The starting design is a 71-residue minibinder that lays two helices against an NLP/P60 protein from Desulfovibrio, possibly one domain of the full protein.

Target: MEAAIHSNTWRRWRNFALLLACAVLLTGCGAFRSAPDSGPAPESARKVVKTAYTQMGKKYRPGGASPQKGFDCSGLIWWAYNQNGVKVPRITSDQAHTGQQVPLSSARQGDILVFRTSSGPRGLHTGIYAGGNSFIHSPRRGENVRVESLDVPYWRNKLIAVRRVVY

Starting design: QETEEDYYERYYYENEEYYEDEFDQEYDEYYYGPGDAEGARRNQQRAERQLRRWMRQFDREENGEDDEDEE

Predicted starting complex, target first:
């Protein structure tokens, strides 16, 4: 009976495939990456994030772009990139259109996040994506350079663009 | 002999109306409103801890991962 011979070969093949599937599942659990279409950021972009991170707690200053005087939103980004030898625009509205636009879901470390925080002409706001759905920015007068989360609805709903300068 | 940084600082100072970041009322309600200010602070602290952990991992990857990354 051809069924008996086929069933022996089929069980061995099925068991072999099951072992392969188990191995893939075990390796996948430990190495899972939540953002499959955005590869790791280059070292230069990650260094920009580290540079911005060193400025946590510095005061907001309108027009500011240095650790000594403080930072406005675009000034922090301009300074962090400049410290790493990369030119970006100084003015917020120009930062909102610099580099390459990437999908919002593809943000990676170093990308410039653009928010619409008000309907007025000064209602564009920028920050540096730091990974893990977090970003660093200098928010406004009376506040300091800090980390925010894109899991917070305010920031998630205000995000309108992601700009990539370093590849 | 004005540096590029000094030029833009002077430009923004002279044109403050064009560069001061503006936020809507929803921002103030989230960060300073009744019932939400403590939650906003906790969210910021959580995000900072995650970022600091990520920065330590980033430093390990740059210095070589062959030391003791056991899973």
């Amino acid at each position: 009976m051809e069924a008996a011979i086929h069933s022996n070969t089929w069980r061995r093949w099925r068991n072999f495939a099951l072992l392969l599937a188990c191995a893939v599942l075990l390796t996948g659990c430990g190495a899972f990456r939540s953002a499959p279409d955005s590869g790791p950021a280059p070292e230069s972009a990650r260094k920009v994030v580290k540079t911005a991170y060193t400025q946590m707690g510095k005061k907001y200053r309108p027009g500011g772009a240095s650790p000594q005087k403080g930072f406005d939103c675009s000034g922090l980004i301009w300074w962090a990139y400049n410290q790493n030898g990369v030119k970006v625009p100084r003015i917020t509205s120009d930062q909102a259109h610099t580099g390459q636009q990437v999908p919002l879901s593809s943000a990676r470390q170093g990308d410039i996040l653009v928010f619409r925080t008000s309907s007025g002409p000064r209602g564009l706001h920028t920050g540096i994506y730091a990974g893990g759905n977090s970003f660093i920015h200098s928010p406004r007068r009376g506040e300091n350079v800090r980390v925010e989360s894109l899991d917070v609805p305010y920031w998630r709903n205000k995000l309108i663009a992601v700009r990539r300068v370093v590849y | 002999q004005e540096t590029e940084e000094d030029y833009y600082e002077r430009y923004y100072y002279e044109n403050e109306e064009y560069y001061e970041d503006e936020f809507d009322q929803e921002y103030d309600e989230y960060y300073y409103g009744p019932g939400d200010a403590e939650g906003a602070r906790r969210n910021q602290q959580r995000a900072e801890r995650q970022l600091r952990r990520w920065m330590r991992q980033f430093d390990r990857e740059e210095n070589g991962e062959d030391d003791e990354d056991e899973e």

Helix 1, rich in acidic and aromatic residues, runs along target loops bearing K69, R122 and R140 and reaches Y154 and W155. Helix 2 covers a hydrophobic patch at target Y53, I136 and V147, then meets R46 and K50. All structures and changes in binding described here come from prediction, not experiment. Substitutions are always in the binder, and the starting design is the first lead.

The first mutant combines E26D, Y31F and Q50H. E26 pairs with target K158, Y31 hydrogen-bonds to E148 and W155, and Q50 grazes G132. In silico, it matches the current lead, which is retained. D26 keeps the salt bridge, and F31 packs against target V152, Y154 and W155, perhaps offsetting the lost hydrogen bonds.

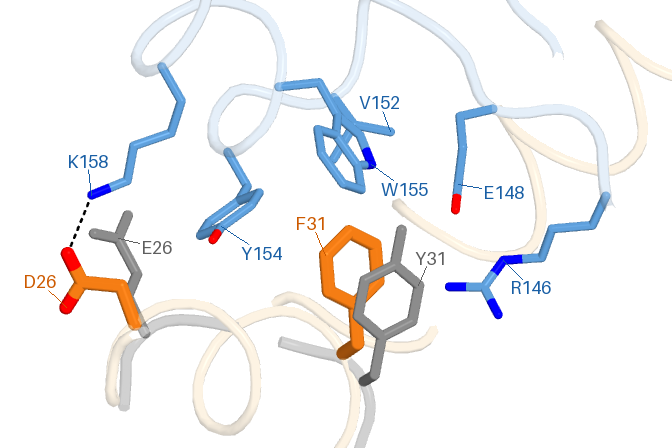
Y31F and E26D near target E148, Y154, W155 and K158, with old side chains gray, new ones orange and target residues blue. Each close-up shows one of several predicted models, with close polar atoms joined by dashes; the discussion ignores those that don't recur across predictions.

W54N, F58Y and D59Q alter helix 2, where W54 touches target Q109, F58 rests on R46 and K50, and D59 pairs with K50. Predicted performance is about the same, so the lead stands. N54 loses contact, but Y58 keeps the ring packing and hydrogen-bonds to target E43, while Q59 still engages K50.

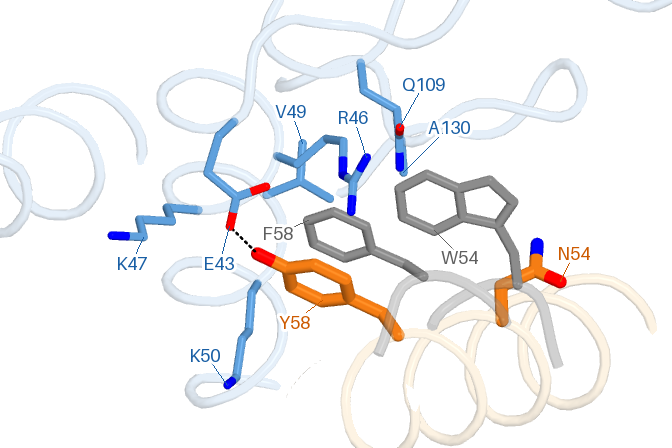
F58Y and W54N with target E43, R46, K50 and Q109.

Next come E5I, D21E and Y32F. E5 hydrogen-bonds to target S66, D21 to Y60 and H125, and Y32 to E143. The mutant underperforms in silico and is dropped. All these bonds disappear, and E21 lies against target R140 instead. Its extra methylene may not fit the site the aspartate occupies in this pose.

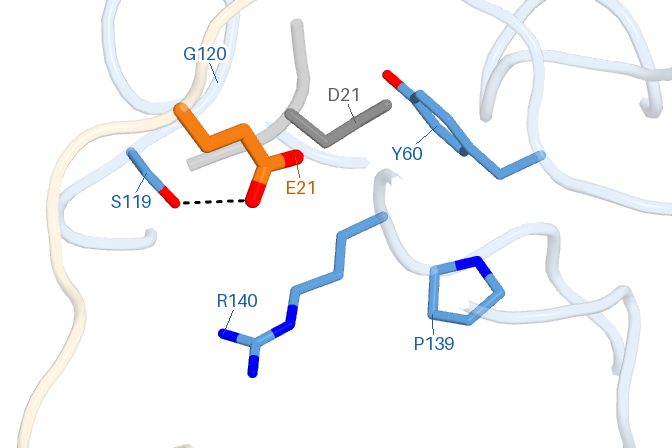
D21E near target Y60 and R140, with the old binder overlaid on the new pose.

E9D, D21N and L51Y replace a salt bridge to target K69, the same aspartate, and a leucine seated on Y53, A130, I136 and V147. This combination also underperforms the current lead in silico. The shorter D9 misses K69, and N21 bonds to the target's L124 backbone instead. Y51 loses I136 and V147, suggesting that the ring fits this patch poorly.

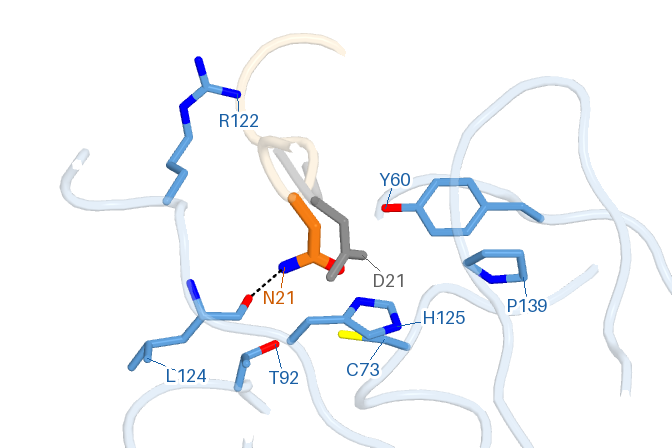
D21N with target Y60, L124 and H125.

In the mutant carrying D24F, E48R and R52M, the original D24 bonds to target T117, Y154 and K158, E48 touches M56, and R52 brushes Y53. It underperforms in silico, leaving the lead unchanged. Positions 48 and 52 keep their contacts, while F24 moves to target P139 and R140 and binder D21 releases Y60. Removing an acid from this basic region is a plausible cost.

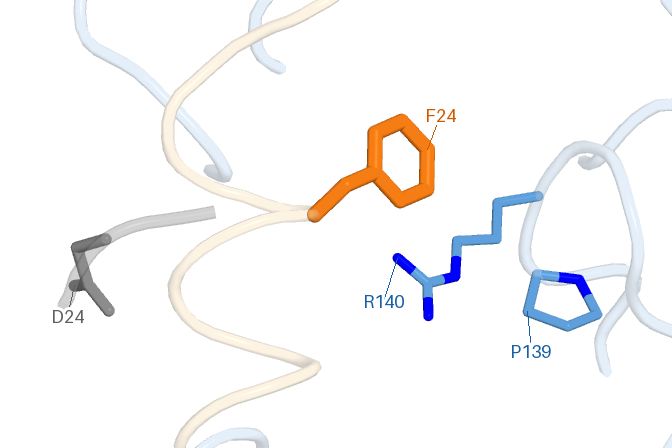
D24F beside target P139 and R140, with the old binder superposed on the new pose.

E20N, N43L and E62Q act on both helices. E20 pairs with target R141, N43 touches V152, and E62 sits near the like-charged target E43. The mutant outperforms in silico and becomes the current lead. N20 makes a backbone hydrogen bond with target G120, L43 packs on D151 and V152, and Q62 hydrogen-bonds to E43. Added hydrophobic contact and relieved repulsion may both help, although neither is isolated. Helix 1 also resettles, with D21 largely leaving its site.

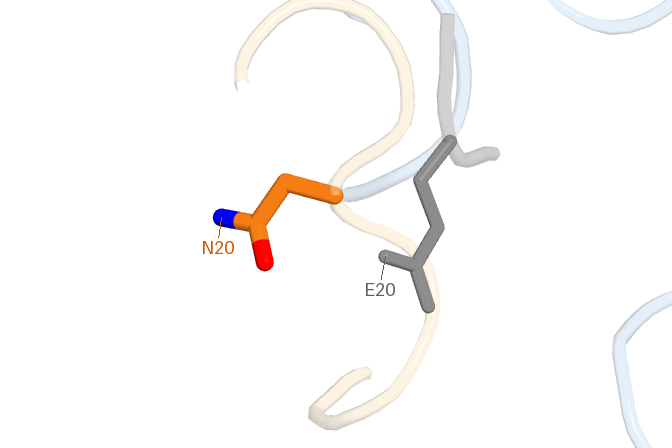
E20N, with the old binder overlaid on the new pose and no target residue near enough to draw.

That lead then receives E17Y, D21E, E22I and E48L. E17 and E22 now lack stable partners, D21 only skims target Y60, R140 and R141, and E48 lies on M56 and V147. In silico the result outperforms the current lead and replaces it. I22 packs on target S118 and L48 on V147, so nonpolar contact may explain the gain. Y17 and E21 make no lasting contact. D21E is probably tolerable now because the aspartate's hydrogen bonds are already gone.

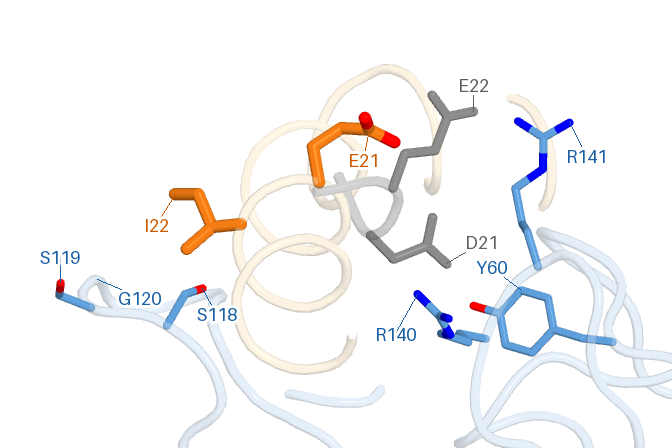
D21E and E22I with target Y60, S118, R140 and R141.

Y12Q, Y27H and L51M follow. Y12 rests on target P62, and L51 on Y53, I136 and V147. Y27 packs among R140, E143, Y154 and W155, hydrogen-bonding to E143 and R146. The mutant underperforms by a wide margin in silico and is discarded. Q12 leaves P62, M51 loses V147, and H27 retains only Y154. Histidine probably cannot span the site that tyrosine fills.

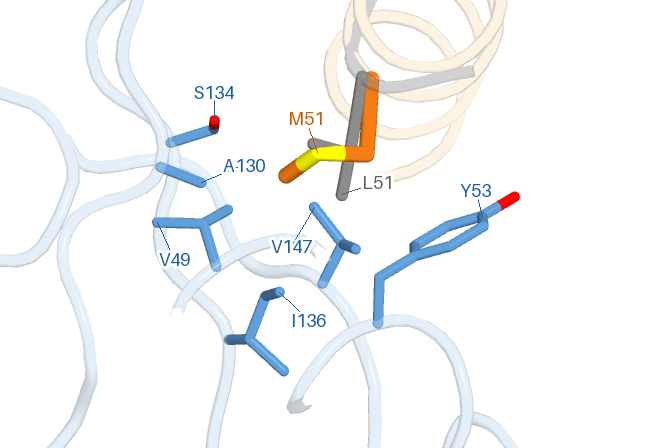
L51M among target Y53, A130, I136 and V147.

Another mutant joins E5Y, N15E and Y32W. E5 bonds to target S66 and K69, whereas N15 only grazes R122, and Y32 only R140 and E143. It strongly underperforms the current lead in silico. Y5 trades its polar bonds for packing on target W78, while E15 and W32 add nothing evident. Binder Y8, Y11 and Y12 also lose contacts, suggesting that the start of helix 1 is displaced.

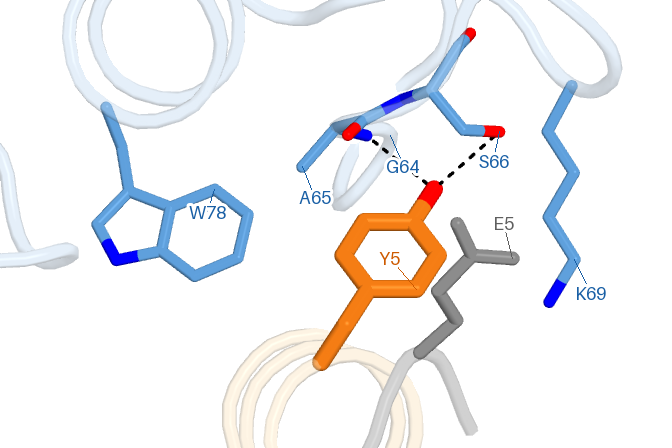
E5Y near target S66, K69 and W78, with the old binder placed on the new pose.

E16D, D24P and E26D alter acids in helix 1. E16 lies near the like-charged target D72, D24 engages R140 through backbone and side chain, and E26 pairs with K158. In silico, this mutant underperforms severely and is set aside. D16 gains a salt bridge to target R141, but P24 and D26 lose theirs. Proline, lacking both charge and a backbone NH, may also distort the helix. It is the likelier cause, since E26D was tolerated earlier.

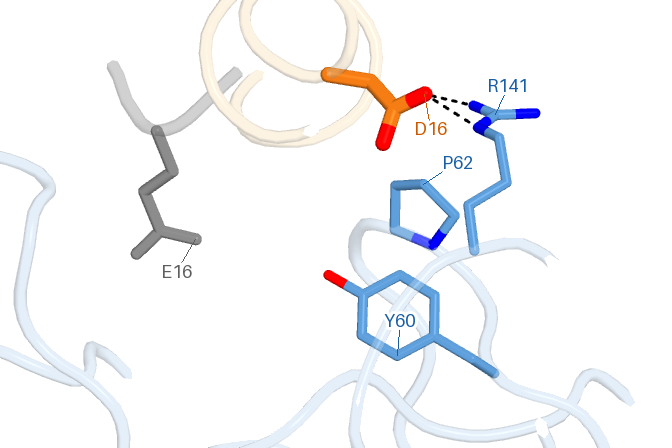
E16D with target Y60, P62 and R141, the old binder overlaid on the new pose.

Y11I, Y30F, M55L and F58H change residues that pack on the target: Y11 on I91, Y30 on V152 and Y154, M55 on K50 and Y53, and F58 on E43, R46, K47 and K50. The mutant substantially underperforms in silico, and the lead holds. L55 preserves its contacts, but I11 detaches, F30 loses Y154, and H58 only hydrogen-bonds to E43. Reduced aromatic packing is a likely explanation.

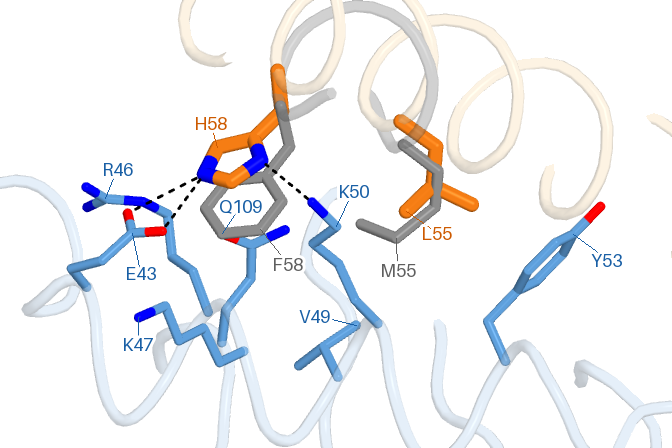
F58H and M55L facing target E43, R46, K50 and Y53.

Y11Q, Y12R, I22V and L51E replace the residues contacting target I91, P62, S118 and the patch around I136, respectively. This mutant greatly underperforms the current lead in silico. Its placement is too uncertain to assign contacts, though putting a carboxylate against a hydrophobic patch would be expected to weaken binding.

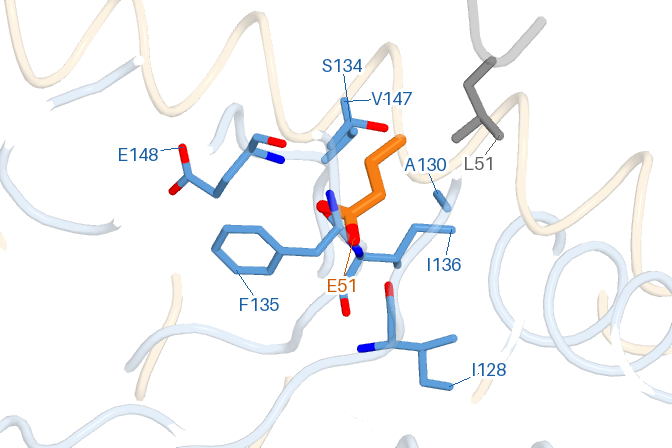
L51E near target A130, I136 and V147, with the mutant laid onto the earlier design's pose.

Y12F, D28E, R52K and F58L are chemically conservative. Y12 touches target P62, D28 pairs with R140, R52 lies on Y53, and F58 spans E43, R46, K47 and K50. The mutant underperforms in silico and is not kept. E28 and K52 retain their partners, but F12 moves to target G63 and R90, L58 loses E43, and binder E5 releases K69. These small losses may add up.

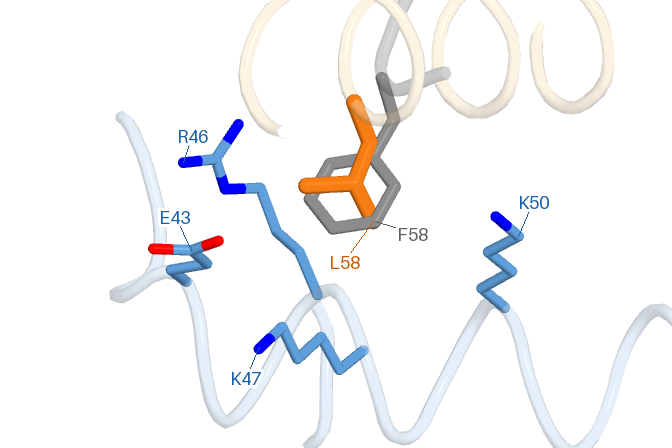
F58L against target E43, R46, K47 and K50.

With N15Y, E26D and Y27D, the affected contacts are a glancing one to target R122, the K158 salt bridge, and the tyrosine's network around E143, R146 and W155. The mutant underperforms heavily in silico, so the lead remains. Y15 finds no partner, D26 switches to target R140, and D27 makes only marginal contact. As with Y27H, losing the tyrosine probably matters most.

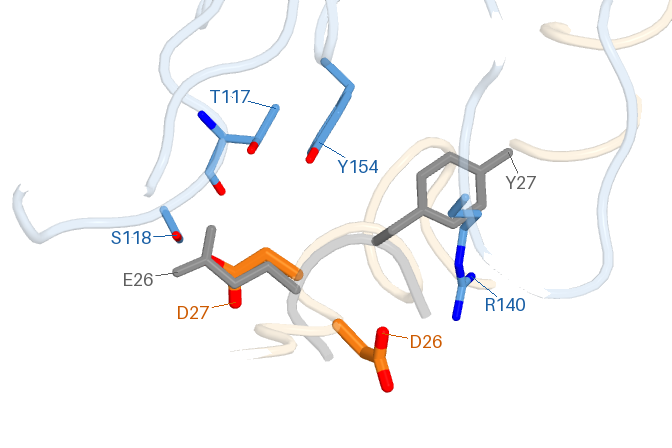
Y27D and E26D near target T117, R140 and Y154, with the old binder superposed on the new pose.

E5M, Y8E, E9R and F58R affect both ends of the interface. E5 bonds to target S66 and K69, Y8 packs on G63, R90 and I91, E9 skims P62 and G63, and F58 covers the helix around R46. In silico the mutant underperforms the current lead by far. The pose shifts, and none of the new side chains holds a contact. R58 may be repelled by the target's R46, K47 and K50.

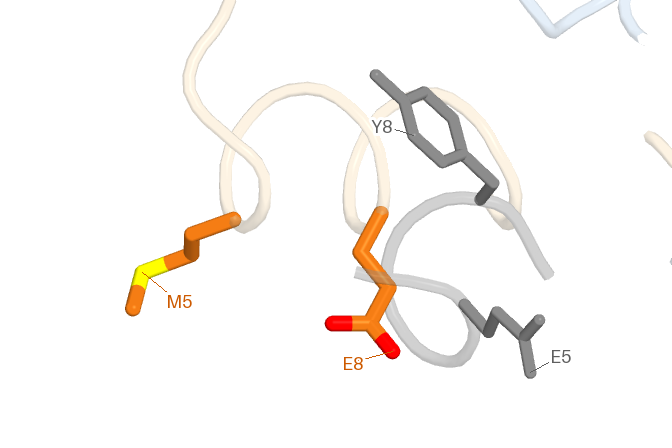
E5M and Y8E, with the old binder overlaid on the new pose and no target residue within drawing range.

Y30L, Y32W and E61D replace a tyrosine on target V152 and Y154, a tyrosine grazing R140 and E143, and a glutamate paired with R46. The mutant underperforms in silico and is not adopted. L30 keeps both partners and W32 stays peripheral, while D61 appears too short to reach R46. That loss, with binder E5 leaving K69, may contribute.

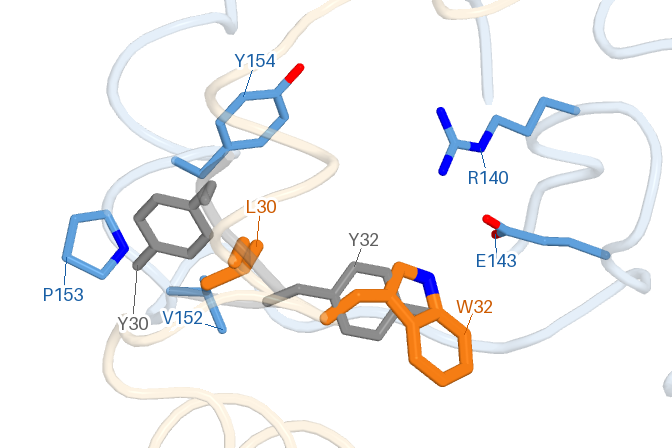
Y30L and Y32W with target R140, E143, V152 and Y154.

The best design overall carries E20N, N43L and E62Q together with E17Y, D21E, E22I and E48L. It far outperforms the starting design in silico, and its interface is predicted with confidence.

Final design: QETEEDYYERYYYENEYYYNEIFDQEYDEYYYGPGDAEGARRLQQRALRQLRRWMRQFDREQNGEDDEDEE

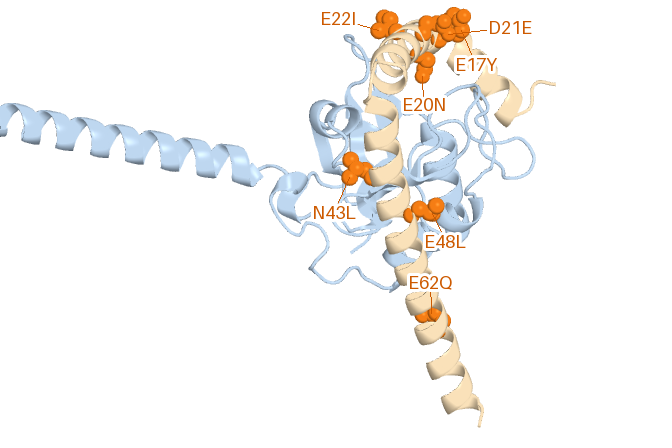
The final complex, with the target pale blue, the binder pale orange and side chains that differ from the start as orange spheres.

Because substitutions were tested in groups, preferences at single positions remain inferences. On helix 1, the predictions favor tyrosine at 27, packed against target Y154 and W155 and bonded to E143 and R146, with aromatic support from F23 and Y30. They also favor tyrosines at 8, 11 and 12 over target P62, G63 and I91, and acids at 5, 24, 26 and 28 facing K69, R140 and K158. On helix 2, they favor leucine at 51 on target Y53, I136 and V147, phenylalanine or tyrosine at 58, and glutamate at 61 to reach R46. The gains accompany aliphatic side chains at 22, 43 and 48 and a neutral amide at 62 opposite target E43. The predictions argue against smaller residues at 27, proline at 24, nonpolar replacements for E5, charge or extra bulk at 51, and arginine at 58.